Side-chain choices in a nanobody against a DUF2171 domain

A site that combines an exposed strand with aromatic and aliphatic side chains poses two chemical problems at once. Its backbone needs precisely placed hydrogen-bond partners, while its nonpolar surface needs to be covered without crowding. Our target, a DUF2171 domain-containing protein from Gammaproteobacteria, presents such a site, and our binder is a nanobody. The structures here are predicted, and every change in binding comes from a computational assessment of them rather than from measurement.

Target sequence: MNYIDGQTAMVGDEVLIDGRHKGIVVACIDSGQYTAQYPQSEWAYLVEGTLIDTDFGGLIHYKNSANESIALVKRGVNL

Starting nanobody: QVQLQESGGGLVQPGGSLRLSCAASGFTISNYNMYWVRQAPGEGREWVSVINWKNGRTYYADSVKGRFTIARDNVKNTLYLLMDSLKSDDTAVYYCAADRVMISEGTNFAHWGQGTQVTVSS

This is the structural model for those sequences.
Amino acid sequence: MNYIDGQTAMVGDEVLIDGRHKGIVVACIDSGQYTAQYPQSEWAYLVEGTLIDTDFGGLIHYKNSANESIALVKRGVNL
Amino acid sequence: QVQLQESGGGLVQPGGSLRLSCAASGFTISNYNMYWVRQAPGEGREWVSVINWKNGRTYYADSVKGRFTIARDNVKNTLYLLMDSLKSDDTAVYYCAADRVMISEGTNFAHWGQGTQVTVSS
Repeated sequence: MNYIDGQTAMVGDEVLIDGRHKGIVVACIDSGQYTAQYPQSEWAYLVEGTLIDTDFGGLIHYKNSANESIALVKRGVNL
Repeated sequence: QVQLQESGGGLVQPGGSLRLSCAASGFTISNYNMYWVRQAPGEGREWVSVINWKNGRTYYADSVKGRFTIARDNVKNTLYLLMDSLKSDDTAVYYCAADRVMISEGTNFAHWGQGTQVTVSS
């Protein structure tokens, strides 16, 4: 998944959704980026897209077509 | 063992009402986003409605807005779909589904029920 500015989503990124809601990227299924807390064996069933832990709706799965609503705020360190 | 079992389907006249139930076992529905999905004969699956576990907000497909209501009873661990003003186009097998993640697009959910048939016919 790419953000609105064209940058590729990476685990640990802080993002802004719809211009107002904060989130943290916790898995990037398209690129095979997982963590011990969000392992491939549990989350690969989603096939594609990105998992974002949001402050408004909990954990949300976004497909690549959602990039117009999601902006990178800050790169994070790996969790 | 996560299980979802739908009930309450049947034959109803146009303009009628029906309440579908989905009994959940092996997990607590208040910790899951809960969905209704339908599949008409010879067609793909169509997302109908969802209730978000964290904020309790409900969302509906445009085709059912104002006519269908999703609700949950956390004490009975049961999801409902209240269907009013039914039309022939609502004829389908209705499934409940559950996922810890809110799926923003598509119907690839972690857990599915077996389905219940709703037929709207005069």

Numbering is sequential along each chain, with no antibody scheme applied. In the starting model, binder Met102 and Ser104, in the CDR3 loop, pair with the backbone of the target strand carrying Leu59 and His61. Other CDR3 residues meet a helical stretch containing target Glu42, Trp43, Tyr45 and Leu46, while CDR2 reaches a target loop at Phe56 and Gly57. Each round compares one mutation with the reference, meaning the best design so far.

In round 1, variant Asn55Trp is predicted to be a weaker binder than the starting design. Binder Asn55, in CDR2, hydrogen-bonds to the backbone of target Phe56. A bulky indole probably cannot stand in for that small amide, although the variant cannot be placed reliably enough to tell.

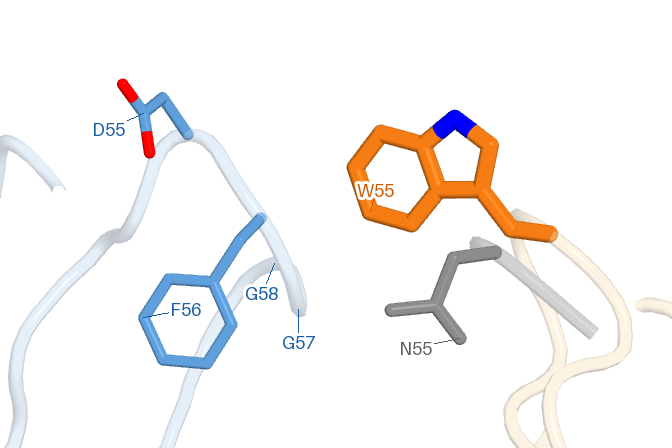
Asn55Trp beside target Asp55, Phe56, Gly57 and Gly58, with the old side chain gray, the new one orange and target residues blue. Throughout, dashed lines are the polar contacts of just the one model drawn; the discussion ignores those that don't recur across predictions.

With Asp99Asn, in round 2, the nanobody is expected to bind less tightly. Binder Asp99, in CDR3, hydrogen-bonds to target Tyr45. Asparagine keeps the size but loses the charge and is a poorer acceptor, which may account for the decline. The variant's own contacts are uncertain.

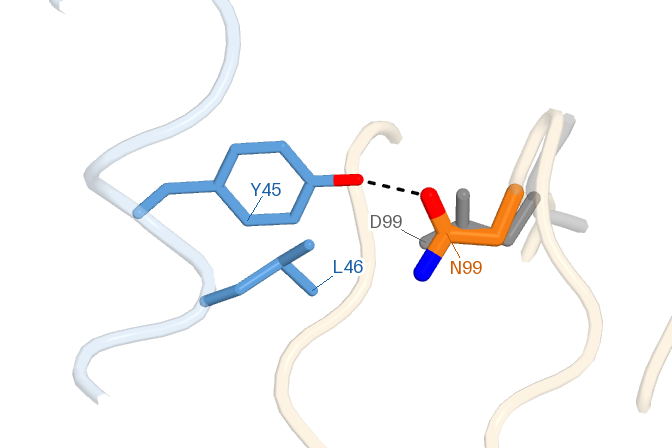
Asp99Asn with target Tyr45 and Leu46.

Round 3 puts Phe109Tyr in place, and predicted binding improves. Either ring at this CDR3 position only grazes target Tyr45, so the contacts do not explain why an added hydroxyl helps. The mutation is carried forward into the reference.

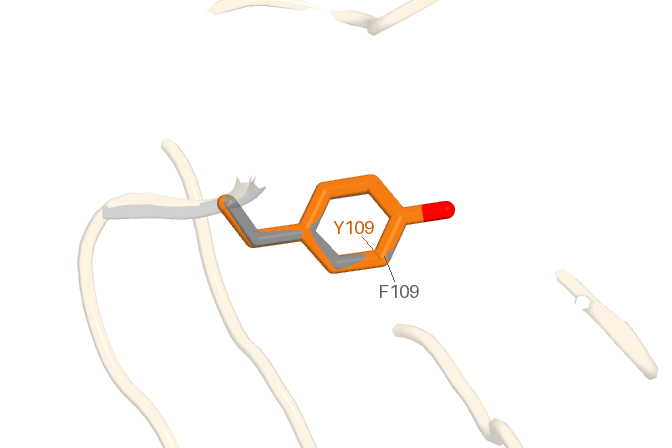
Phe109Tyr, with no target residue near enough to be drawn.

In round 4, variant Ser104Val behaves in the model as an improved binder and becomes the reference. Serine's side-chain hydrogen bond to the backbone of target His61 is lost, but the backbone pairing with His61 and the packing against target Tyr62 remain. Binder Ile103 also shifts from target His61 to Leu46. Valine favors extended strands and offers more nonpolar surface, which plausibly outweighs the lost bond.

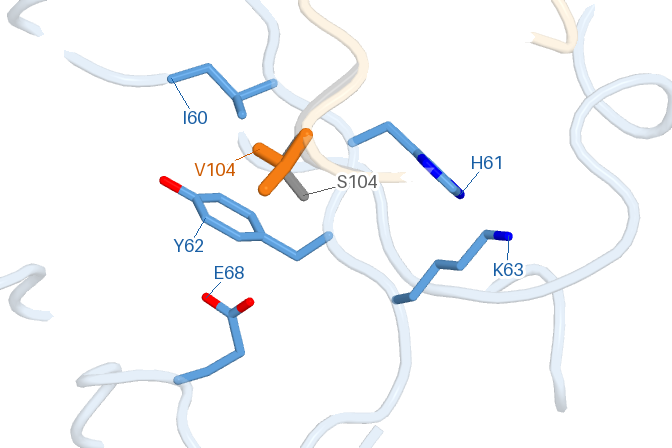
Ser104Val among target Ile60, His61, Tyr62 and Lys63.

With Ile103Gln, in round 5, the nanobody is predicted to bind far less tightly. Isoleucine rests against target Leu46, and glutamine reaches both Leu46 and His61, while binder Met102 loses its contact with target Ile60. Touching an additional residue need not help: a polar amide is probably costly to strip of water beside a leucine.

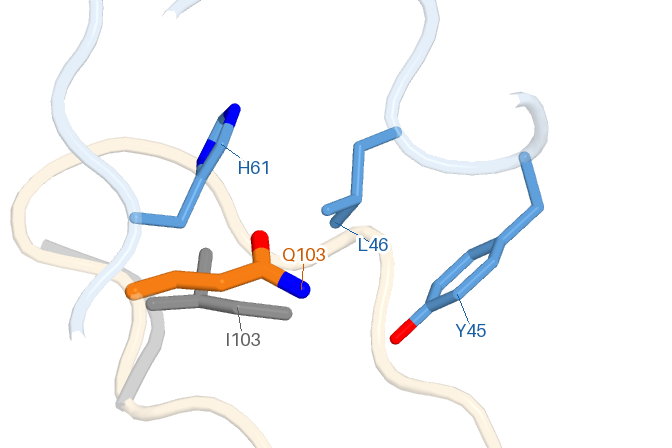
Ile103Gln with target Tyr45, Leu46 and His61.

Round 6 tries Ile103Glu, and computed binding is much worse. Glutamate leaves target Leu46 to lie against His61 and hydrogen-bond with it, and binder Glu105 gains hydrogen bonds to target Lys63 and Ser65. These polar gains apparently cannot repay the lost hydrophobic contact and the cost of partly burying a charge.

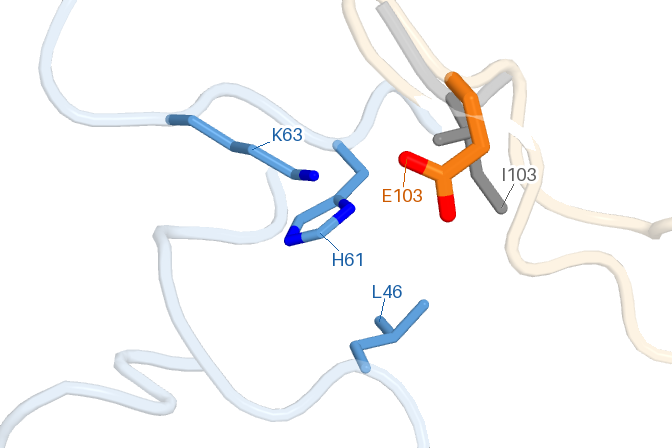
Ile103Glu with target Leu46, His61 and Lys63.

In round 7, variant Arg100Trp is modelled as a severely compromised binder. Arginine at this CDR3 position forms a salt bridge with target Glu42 and lies against Trp43. Tryptophan does neither and merely brushes target Leu59, while binder Ala110 comes away from target Tyr45. This round alone cannot tell us which loss matters.

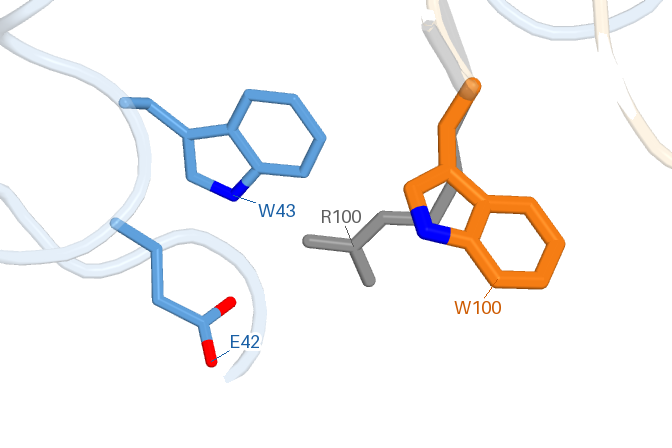
Arg100Trp beside target Glu42 and Trp43.

With Asn108Ala, in round 8, the nanobody is expected to hold the target much less tightly. Binder Asn108, in CDR3, hydrogen-bonds to the backbone of target Tyr45, which a methyl side chain cannot do. No dependable arrangement emerges for the variant, so the loss of an anchor on the helix remains an inference.

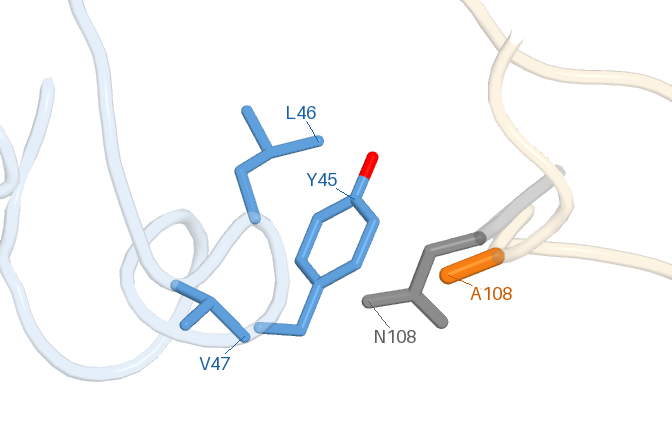
Asn108Ala with target Tyr45, Leu46 and Val47.

Round 9 introduces Ile103Phe, and predicted binding stays about the same. The ring keeps the contact with target Leu46 and adds His61, while binder Val101 loses touch with target Leu59. Glutamine reaches the same two residues and fares far worse, which suggests that nonpolar character matters more here than exact shape. The reference keeps isoleucine.

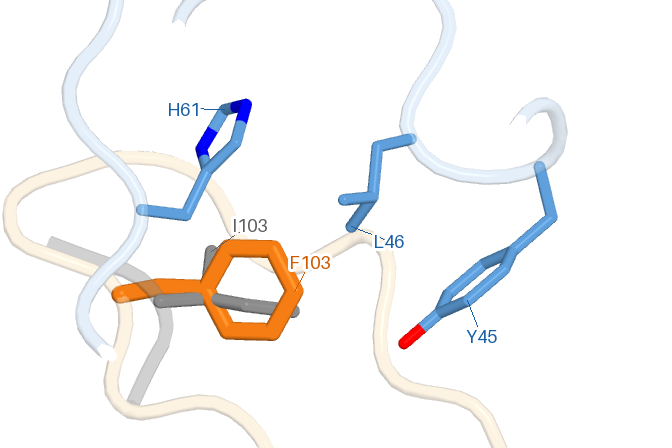
Ile103Phe with target Tyr45, Leu46 and His61.

In round 10, variant Val104Trp is computed to be a poorer binder. Tryptophan settles against target Ile60, giving up the backbone pairing with His61 and the contact with Tyr62. Binder Arg100 also parts from target Glu42 and Trp43, and binder Glu105 from target Lys63. The indole seems too large to fit without displacing the loop.

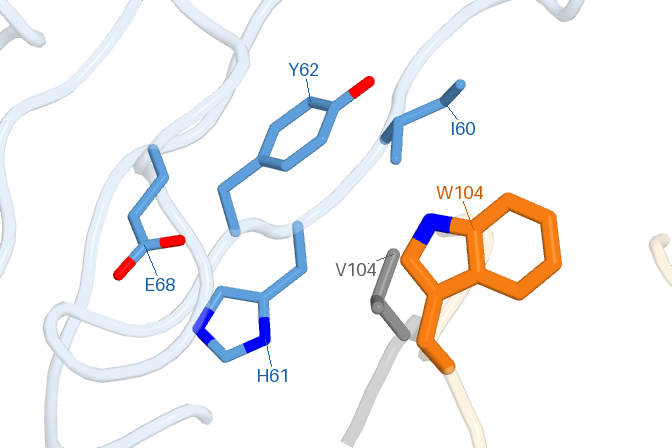
Val104Trp among target Ile60, His61, Tyr62 and Glu68.

With Asn52Ile, in round 11, the nanobody binds far less tightly in the prediction. Binder Asn52, in CDR2, sits against target Gly57 and hydrogen-bonds to its backbone. Glycine offers little besides backbone, so a branched hydrocarbon probably leaves a polar group without a partner. Where the variant sits on the target is unresolved.

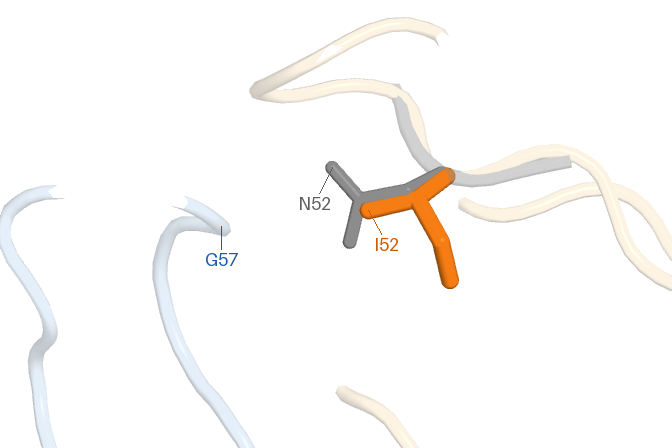
Asn52Ile near target Gly57, with the variant laid onto the earlier design's pose.

Round 12 makes the mutation Ile103Ser, and expected binding falls sharply. The model gives no trustworthy placement to compare with isoleucine's contact on target Leu46. Serine is both small and polar, however, so the result fits the idea that this position needs a substantial hydrophobic group.

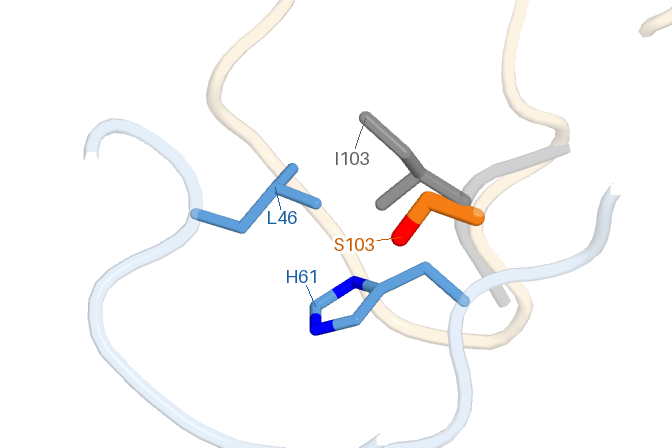
Ile103Ser with target Leu46 and His61.

In round 13, variant Asn108Trp is predicted to be a much weaker binder. It trades the hydrogen bond to the backbone of target Tyr45 for packing against Leu46. Since a small and a large replacement both fare badly, the likely requirement is asparagine's well-placed amide.

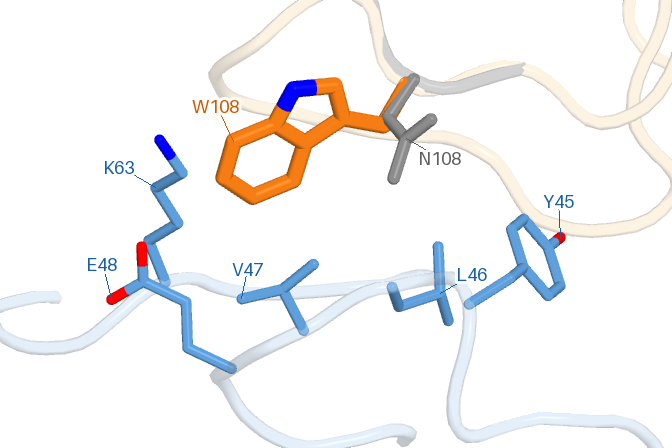
Asn108Trp with target Tyr45, Leu46, Val47, Glu48 and Lys63.

With Arg100Gln, in round 14, the nanobody is expected to bind about as tightly as the reference, which keeps arginine. Like tryptophan, glutamine loses target Glu42 and Trp43 and only skims Leu59. The salt bridge therefore looks dispensable, and tryptophan's penalty more likely reflects its rigid bulk or the accompanying loss of binder Ala110's contact.

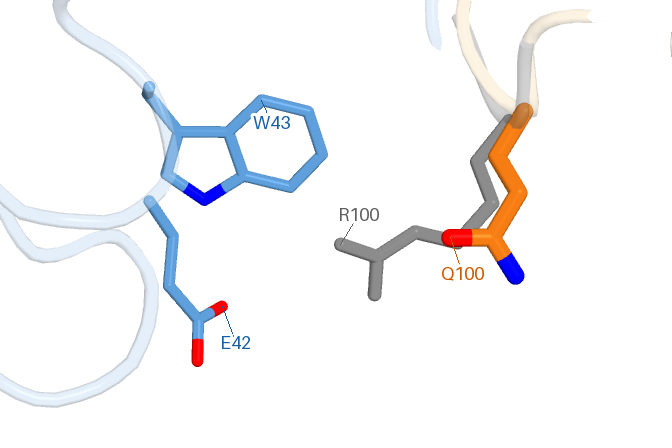
Arg100Gln beside target Glu42 and Trp43.

Round 15 puts Asp99Glu in place, and modelled binding is far worse. Both acids hydrogen-bond to target Tyr45 and press against it, but the neighbors change. Binder Val101 loses target Leu51, binder Ile103 moves from target Leu46 to His61, and binder Glu105 gains a hydrogen bond to target Ser65. The extra methylene may keep the tyrosine bond only by shifting the loop. Together with the asparagine result, this suggests that both charge and length matter.

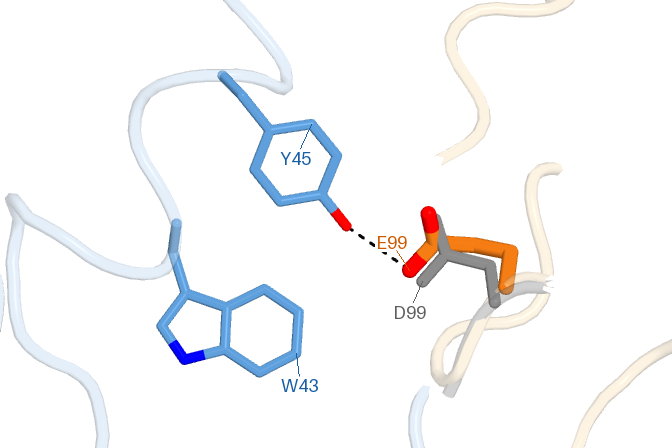
Asp99Glu with target Trp43 and Tyr45.

In round 16, variant Asn52Phe behaves in the model as a compromised binder. The ring has no persistent target contact to replace asparagine's hold on target Gly57. Binder Asn55 and Asn108 also lose their hydrogen bonds to the target backbone, while binder Ile103 and Glu105 change as in the previous round. As with isoleucine, a nonpolar group seems a poor match for this loop.

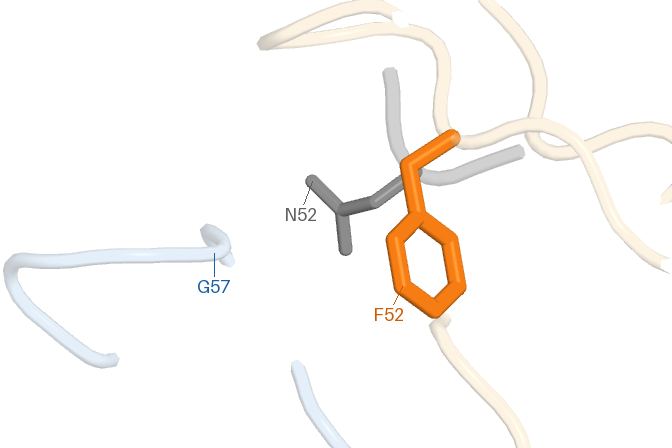
Asn52Phe near target Gly57.

With Val101Ala, in round 17, the nanobody is predicted to bind more tightly, and the mutation is kept. Valine at this CDR3 position touches target Trp43, Leu51, Leu59, Ile60 and His61. Alanine retains only Trp43 and Leu59, while binder Ile103 regains target His61. The smaller side chain may relieve crowding between helix and strand, though the contacts alone do not establish this.

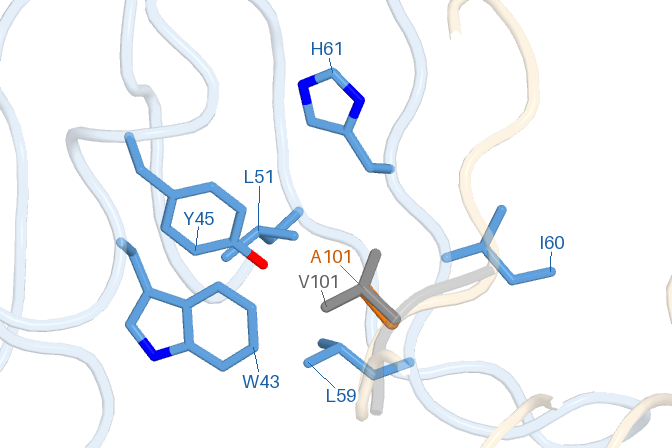
Val101Ala among target Trp43, Tyr45, Leu51, Leu59, Ile60 and His61.

The best design overall carries Phe109Tyr, Ser104Val and Val101Ala. Its predicted binding is far better than that of the start, and its interface is modelled with moderate confidence.

Final nanobody: QVQLQESGGGLVQPGGSLRLSCAASGFTISNYNMYWVRQAPGEGREWVSVINWKNGRTYYADSVKGRFTIARDNVKNTLYLLMDSLKSDDTAVYYCAADRAMIVEGTNYAHWGQGTQVTVSS

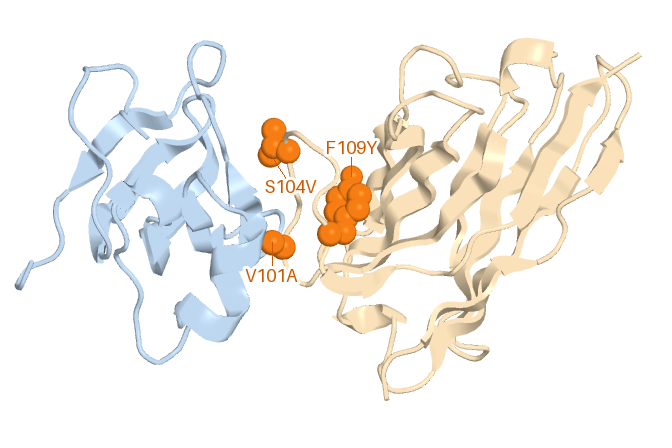
The whole final complex, with the target pale blue, the binder pale orange and the side chains that differ from the start as orange spheres.

For this target, the predictions favor a CDR3 that pairs its backbone, at binder positions 102 and 104, with target Leu59 and His61. The side chains along that stretch do best when nonpolar and suitably sized: alanine at 101, a larger hydrophobe such as isoleucine or phenylalanine at 103, and a compact valine at 104. Binder Met102 covers target Ile60, though no alternative is tested there.

Around this core, the predictions favor short polar side chains on the binder: Asp99 for target Tyr45, and Asn52, Asn55 and Asn108 for the target backbone at Gly57, Phe56 and Tyr45, respectively. Binder position 100 accepts arginine or glutamine, and tyrosine is preferred to phenylalanine at 109 for no evident structural reason. The predictions argue against polar residues at 103, a longer or uncharged replacement for Asp99, nonpolar substitutes for those asparagines, and tryptophan at 55, 100, 104 or 108.